# A nanobody against a DUF1439 protein, mutation by mutation

The starting design was a 126-residue nanobody, set against a DUF1439 domain-containing protein from Pseudomonadota with both its loops and its framework in contact. Every structure and every verdict on binding here was computed; none was measured.

The target, possibly one domain of a longer protein: MTSSKLHPARRTALRLTAAALGACLLSSCASVLGPRQVELPLHKLQSSLDKRFPINERLLDIFDVQLTRPQLSLVPDQDRVALAVDASVAPPFARAWAGNVAFSGRLYIDPGRAAVMMAEPRVDRLQLGNPDAERQLTRVANTLIDTVARDMPVYAFDQSDLRYAGVQFVPTRIQTTRTGLLVTLEPAK

The starting nanobody: QVQLVESGGGLVQAGDSLRLSCAASGRTESILLVAWFRQAPGKEREFVAAIVWATDITYYADSVRGRFTISKDNAKNTVNLRMNSLKSEDTAIYYCAAVAPNPGFLSPPRLFRDYWGQGTQVTVSS

Co-folded model of the target and the binder:
Amino acid sequence: MTSSKLHPARRTALRLTAAALGACLLSSCASVLGPRQVELPLHKLQSSLDKRFPINERLLDIFDVQLTRPQLSLVPDQDRVALAVDASVAPPFARAWAGNVAFSGRLYIDPGRAAVMMAEPRVDRLQLGNPDAERQLTRVANTLIDTVARDMPVYAFDQSDLRYAGVQFVPTRIQTTRTGLLVTLEPAK
Amino acid sequence: QVQLVESGGGLVQAGDSLRLSCAASGRTESILLVAWFRQAPGKEREFVAAIVWATDITYYADSVRGRFTISKDNAKNTVNLRMNSLKSEDTAIYYCAAVAPNPGFLSPPRLFRDYWGQGTQVTVSS
């Protein structure tokens, strides 16, 4: 049985040469490919993120939250990713608040869950228009975010997005580079 | 996942005090905000009080300001509502609610998730 082709060839014609290439392409190239790396450039990540804003949420039907102007950045010397957003909060019985929130963390993959996780999360900035309150609240926020975000999945891959040439792949590593994120995929078997 | 269980409700006389407790369990480190709501028969659920977990900043509905006090106990992972000078119009089922980040916050549909307790009845007789 000859295999599928880069050129228009019958499965049975000139079959030893075509079959060997076809068999490699159909059966052994997927198993020979090994780990694959996909680079996600920062500008594409930023563009994709921009499409999801503004984000409007109503918490407990009484707090209105709006997030706008996301700014994604990389800190490759520390293997971290940072996100800053403008935030507006309207509590039910108090004056609305507007400011800027920035947080960061190191991304890693949990292969068993096919999920992106965050390690060492940190609130880098809370801008509320009062510098002394901001410093105090930032210190408290950093104590809590380390507890809150530990071992929390931040993204899960869709299994169908990780299929290539009939082979199921699993993400195993994510790294911050100078220009984006590098995701390592390995064949599931 | 966060689970909330209210306690402390009951039957009291007008002018009395009561203390409600909301015990939080599960991933309580992720809680950003805890609030009390109440619902009287035939009425919509209404906001009573809220506390921001990290800063202890509090908010109160005008109808309870000065009479009710919300506080938290970090050691017990509980939020308390002290209700003083109770009136018959305070009669309601009181619900504890919490807000936490939704897992996968870079992957919609929502950044935050609400959790609700089952409620505890407070009845104030005149």

Numbering runs sequentially along each chain, with no antibody scheme. At the centre of the site lay a hydrophobic patch, the target's Leu59, Leu60, Ile62 and Phe63, covered by binder residues including Leu33, Phe37, Phe47, Val99 and Trp116. The binder's Phe47 and Tyr59 also met the target loop from Pro91 to Ala94. CDR2 leaned on a target helix at Leu137 and Val140, while CDR3 followed the target from Arg52 to Leu60, forming hydrogen bonds and a salt bridge to Glu57.

Each step mutated the best design so far, the incumbent, and was judged against it.

## CDR1 and the central patch

The first step, S30R, brought a predicted gain. The CDR1 serine had made no lasting contact, whereas arginine hydrogen-bonded to the backbone of the target's Thr147 and Arg150 and lay against Met152. Its length probably let it reach carbonyls that serine could not. This became the incumbent.

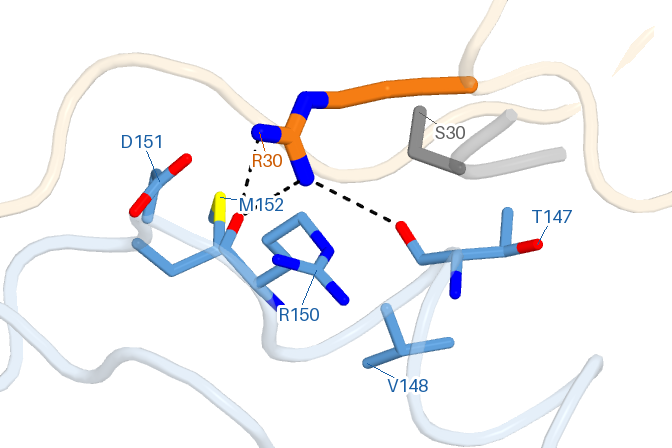
S30R beside the target's Thr147, Arg150 and Met152, with the old side chain gray, the new one orange and target residues blue. Dashes in these pictures mark polar contacts in a single prediction; the discussion ignores those that don't recur across predictions.

Next came L33F+V99I+R110T, and a predicted loss. The binder's Leu33 had rested on the target's Phe63, but phenylalanine found no steady partner, and the binder's Tyr59 lost Phe63, Pro91 and Pro92. In CDR3, isoleucine at 99 kept the target's Leu59 and Leu60, while position 110 was marginal before and after. Disturbed packing around Phe63 was a plausible cause, though no single mutation could be blamed.

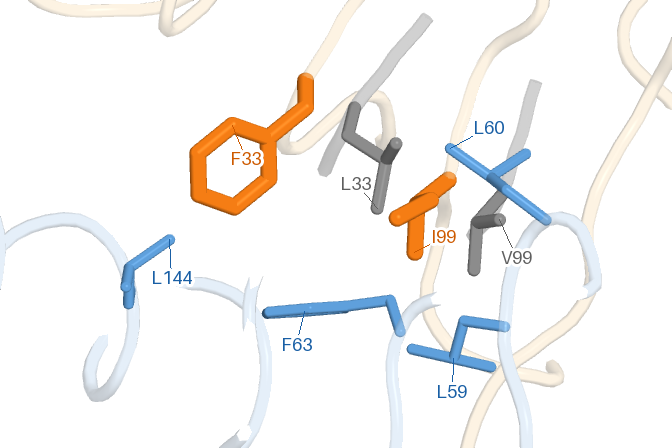
V99I and L33F with the target's Leu59, Leu60, Phe63 and Leu144.

## The middle of CDR3

L106P also scored as a predicted loss. Neither side chain held the target steadily in this comparison. Elsewhere, the binder's Arg30 traded Met152 for a salt bridge to Asp151, and its Tyr59 left Phe63 and Pro92. Proline restricts the backbone and lacks an amide hydrogen, so it may have reshaped the loop.

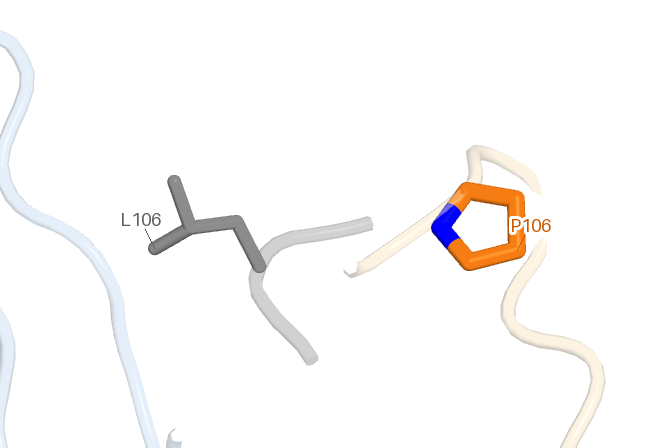
L106P, with the old binder laid onto the new pose and no target residue near enough to draw.

With P101M, the result was a predicted loss. The binder's proline had sat against Val148 on the target helix; methionine only grazed it. The binder's Tyr59 shifted from Phe63 to Phe93 and Asp114 picked up Leu59, but Arg30 lost Met152 and Phe47 lost Pro92. A compact ring seemed to fit here better than a long, flexible chain.

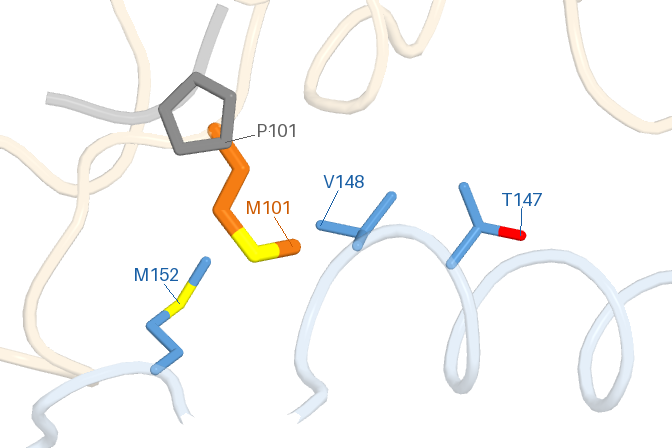
P101M near the target's Thr147, Val148 and Met152.

F105Q gave a predicted loss as well. The binder's phenylalanine had brushed the target's Pro153, and glutamine just brushed Asp151. The pose moved, bringing the binder's Leu32 and Ala54 onto the helix while separating Arg30 from Met152 and Tyr59 from Pro92. Such faint local contacts explained little; the ring may have supported the loop itself.

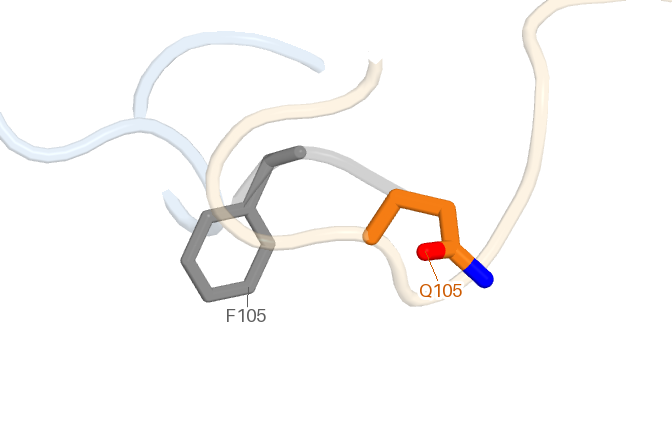
F105Q, with the old binder overlaid on the new pose and no target residue within drawing range.

## Around the target's Phe63 and Leu60

In CDR2, A50P produced a predicted loss. Alanine had lightly touched the target's Phe63, proline made no steady contact, and the binder shifted. It gained helix contacts and a salt bridge from its Arg45 to the target's Asp61, but its Leu33 and Tyr59 both came off Phe63, and Phe47 off Pro92. Apparently the additions could not pay for the central packing.

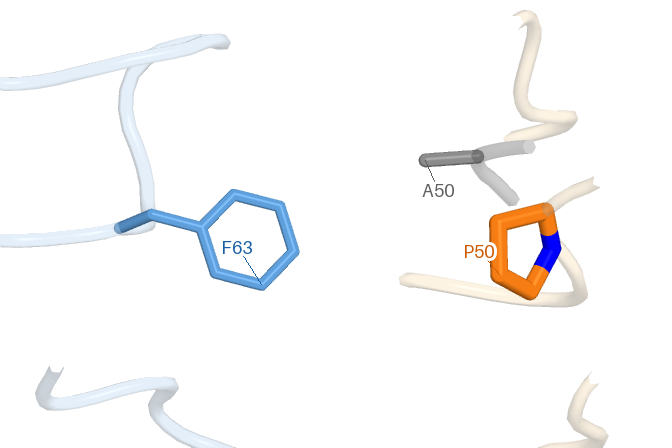
A50P next to the target's Phe63.

D114E, near the end of CDR3, yielded a predicted gain. Aspartate already lay against the target's Leu60, although its backbone hydrogen bond from the starting model was absent in the incumbent. Glutamate kept the packing and made that bond. One more methylene presumably put the same charge within easier reach of the backbone. The new incumbent carried S30R+D114E.

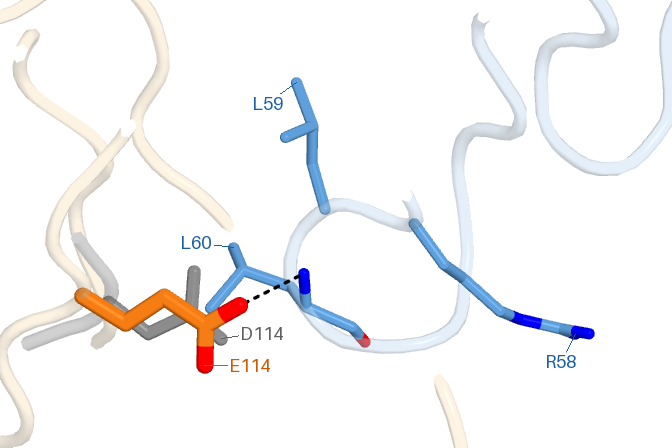
D114E alongside the target's Arg58, Leu59 and Leu60.

## CDR3 near the target's Arg52 and Pro153

P103A came out as a predicted loss. The binder's proline had nestled against the target's Pro153, while alanine merely skimmed Met152 and Pro153. Removing the ring took away nonpolar surface and probably loosened the loop.

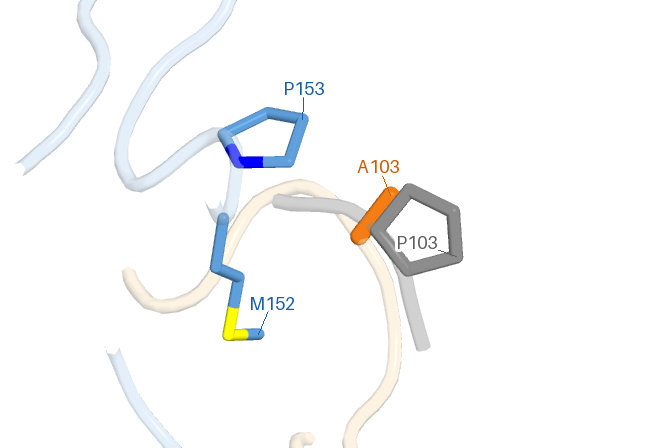
P103A facing the target's Met152 and Pro153.

The conservative swap L106I led to a predicted loss. Like leucine in this incumbent, isoleucine hydrogen-bonded through its backbone to the target's Arg52, and it added a contact with Val154. However, the binder's Leu32, Pro101 and Pro103 lost Val148, Met152 and Pro153, respectively. Isoleucine branches close to the backbone, so, like proline earlier, it may have bent the loop unfavorably.

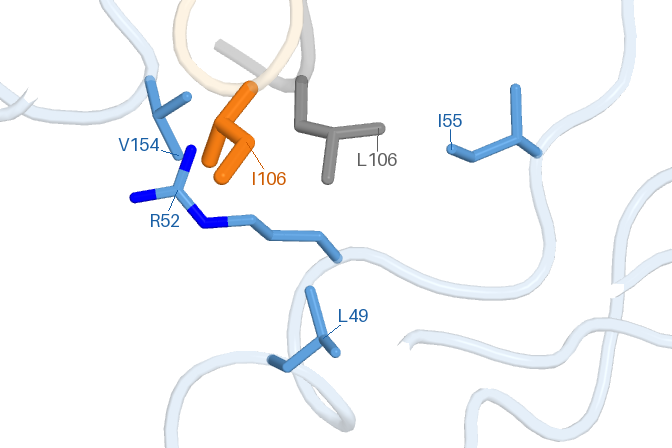
L106I among the target's Leu49, Arg52, Ile55 and Val154.

For T55G+P108S+L111R, the outcome was a predicted gain. The binder's Leu111 had lain on the target's Ile55 and Glu57, with a backbone hydrogen bond to the latter. Arginine kept the packing and made a salt bridge to Glu57 and a hydrogen bond to the backbone of Arg52, a natural use of a greasy stem with a charged tip. Serine at 108 gave up a faint touch on Arg52.

In CDR2, threonine at 55 had contacted the target's Val140 and Leu144. Glycine only grazed Val140, but the binder's Ala54 settled onto that residue, and its Ile57 onto Gln136 and Leu137. Meanwhile Arg30 lost Arg150, and both it and Pro101 lost Met152. The credit could not be divided, and all three mutations entered the incumbent.

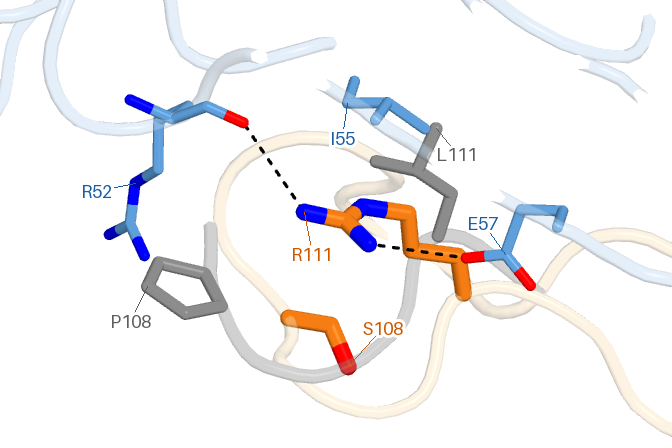
L111R and P108S with the target's Arg52, Ile55 and Glu57.

S107L caused a large predicted loss. The binder's serine had just reached the target's Arg52 and Pro153. Leucine pressed onto Pro153, but the binder's Leu32 came away from Thr147 and Val148. The extra bulk may have levered CDR1 off the helix.

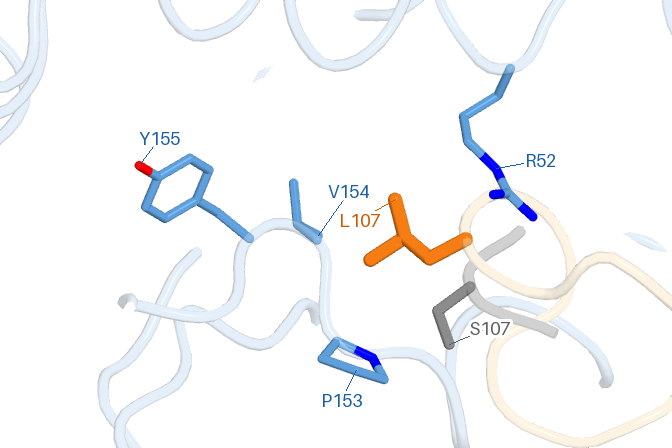
S107L near the target's Arg52, Pro153, Val154 and Tyr155.

## The target helix and the loops around it

A54S added only a hydroxyl to CDR2, yet the predicted loss was large. Alanine had fitted against the target's Val140 and Thr143; serine scarcely met Val140. The binder's Ala50 gained Phe63, but Leu32 slid from Thr147 and Val148 to Leu144, and Arg30 lost its bond to Thr147. A polar group was probably unwelcome on this nonpolar part of the helix.

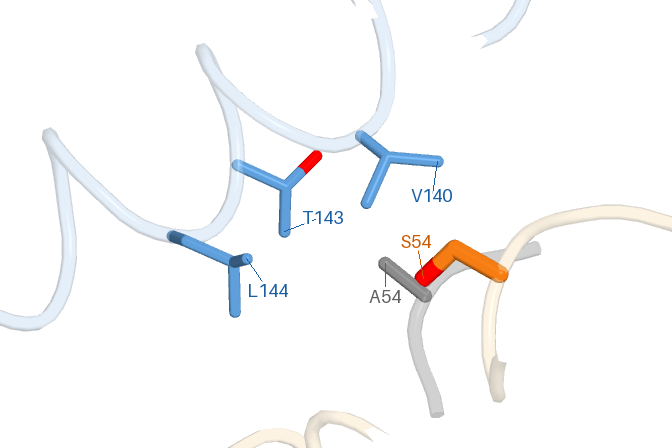
A54S against the target's Val140, Thr143 and Leu144.

P103A was then tried on the newer incumbent, this time with a large predicted loss. Neither proline nor alanine made a steady contact, and the binder's Arg30, Leu32 and Pro101 even gained helix packing. The contacts did not explain the result, but both attempts were consistent with proline holding CDR3 in shape.

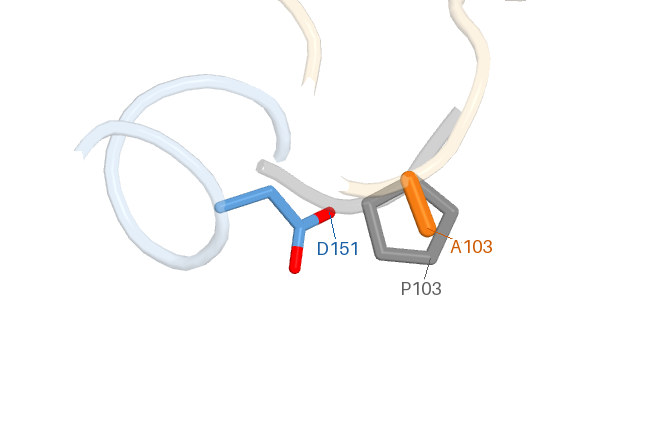
P103A in the newer incumbent, with the target's Asp151.

V52I left the prediction essentially unchanged. The CDR2 valine had skimmed the target's Leu144, and isoleucine skimmed both Leu144 and Phe63. There seemed to be room for a methyl group but little reward for it, so the incumbent kept valine.

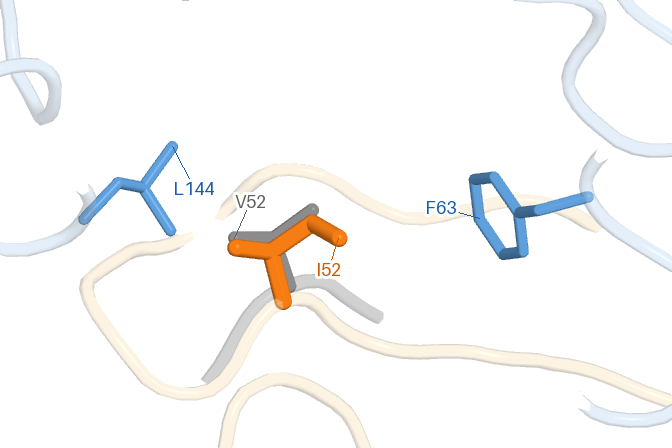
V52I with the target's Phe63 and Leu144.

A large predicted loss followed E29R. Both side chains at this CDR1 position made only glancing contact with the target's Thr147, and over in CDR3, Leu106 lost the target's Phe53. Reversing the charge beside the binder's Arg30 may have unsettled the loop, but the contacts offered no clear explanation.

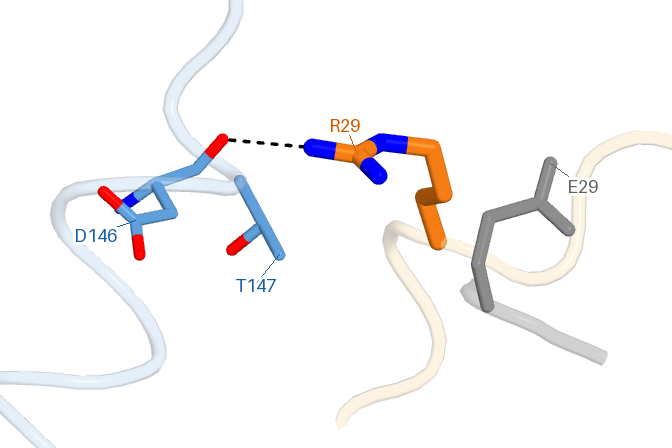
E29R near the target's Asp146 and Thr147.

A54G registered a predicted loss. Where the binder's alanine had sat firmly on Val140 and Thr143, glycine only brushed the target's Gln136, Arg139 and Val140. The binder's Leu32 moved from Thr147 and Val148 to Val140, Thr143 and Leu144, and Arg30 again lost its bond to Thr147. Together with the serine result, this suggested that a plain methyl group kept the binder in register along the helix.

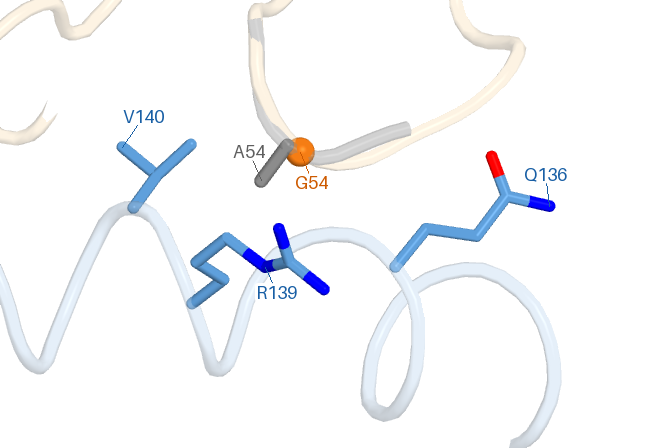
A54G by the target's Gln136, Arg139 and Val140, with the old binder laid onto the new pose.

## What the target wants

The best design overall carried S30R+T55G+P108S+L111R+D114E. It showed a large predicted gain over the start, with a confidently modelled interface.

Its sequence: QVQLVESGGGLVQAGDSLRLSCAASGRTERILLVAWFRQAPGKEREFVAAIVWAGDITYYADSVRGRFTISKDNAKNTVNLRMNSLKSEDTAIYYCAAVAPNPGFLSSPRRFREYWGQGTQVTVSS

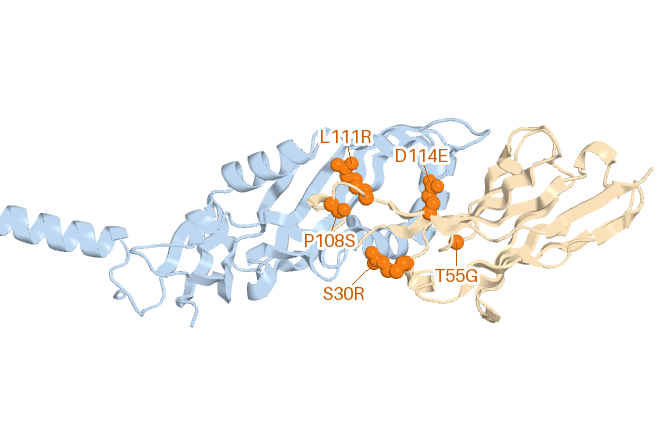
The final complex, with the target pale blue, the binder pale orange and side chains that differ from the start as orange spheres.

The predictions favored a binder that kept the target's Leu59, Leu60, Ile62, Phe63 and Pro91 to Ala94 covered with hydrophobic and aromatic side chains, here Leu33, Phe37, Phe47, Tyr59, Val99, Phe112 and Trp116. Along the target helix, they favored a small nonpolar residue at binder position 54, with Ile57 on Leu137 and Leu32 on Thr147 and Val148.

Around that core, they favored long charged side chains: the binder's Arg30 reaching the backbone of Thr147, Glu114 reaching the backbone of Leu60 and, as part of a combined change, Arg111 pairing with Glu57. The final model also paired the binder's Asp56 with the target's Arg139.

In the binder, the predictions argued against replacing Pro101, Pro103, Phe105 or Leu106, putting proline at 50, adding bulk at 107, reversing the charge at 29, or using serine or glycine at 54. Several of these residues hardly touched the target, so a side chain with few contacts was not necessarily free to change.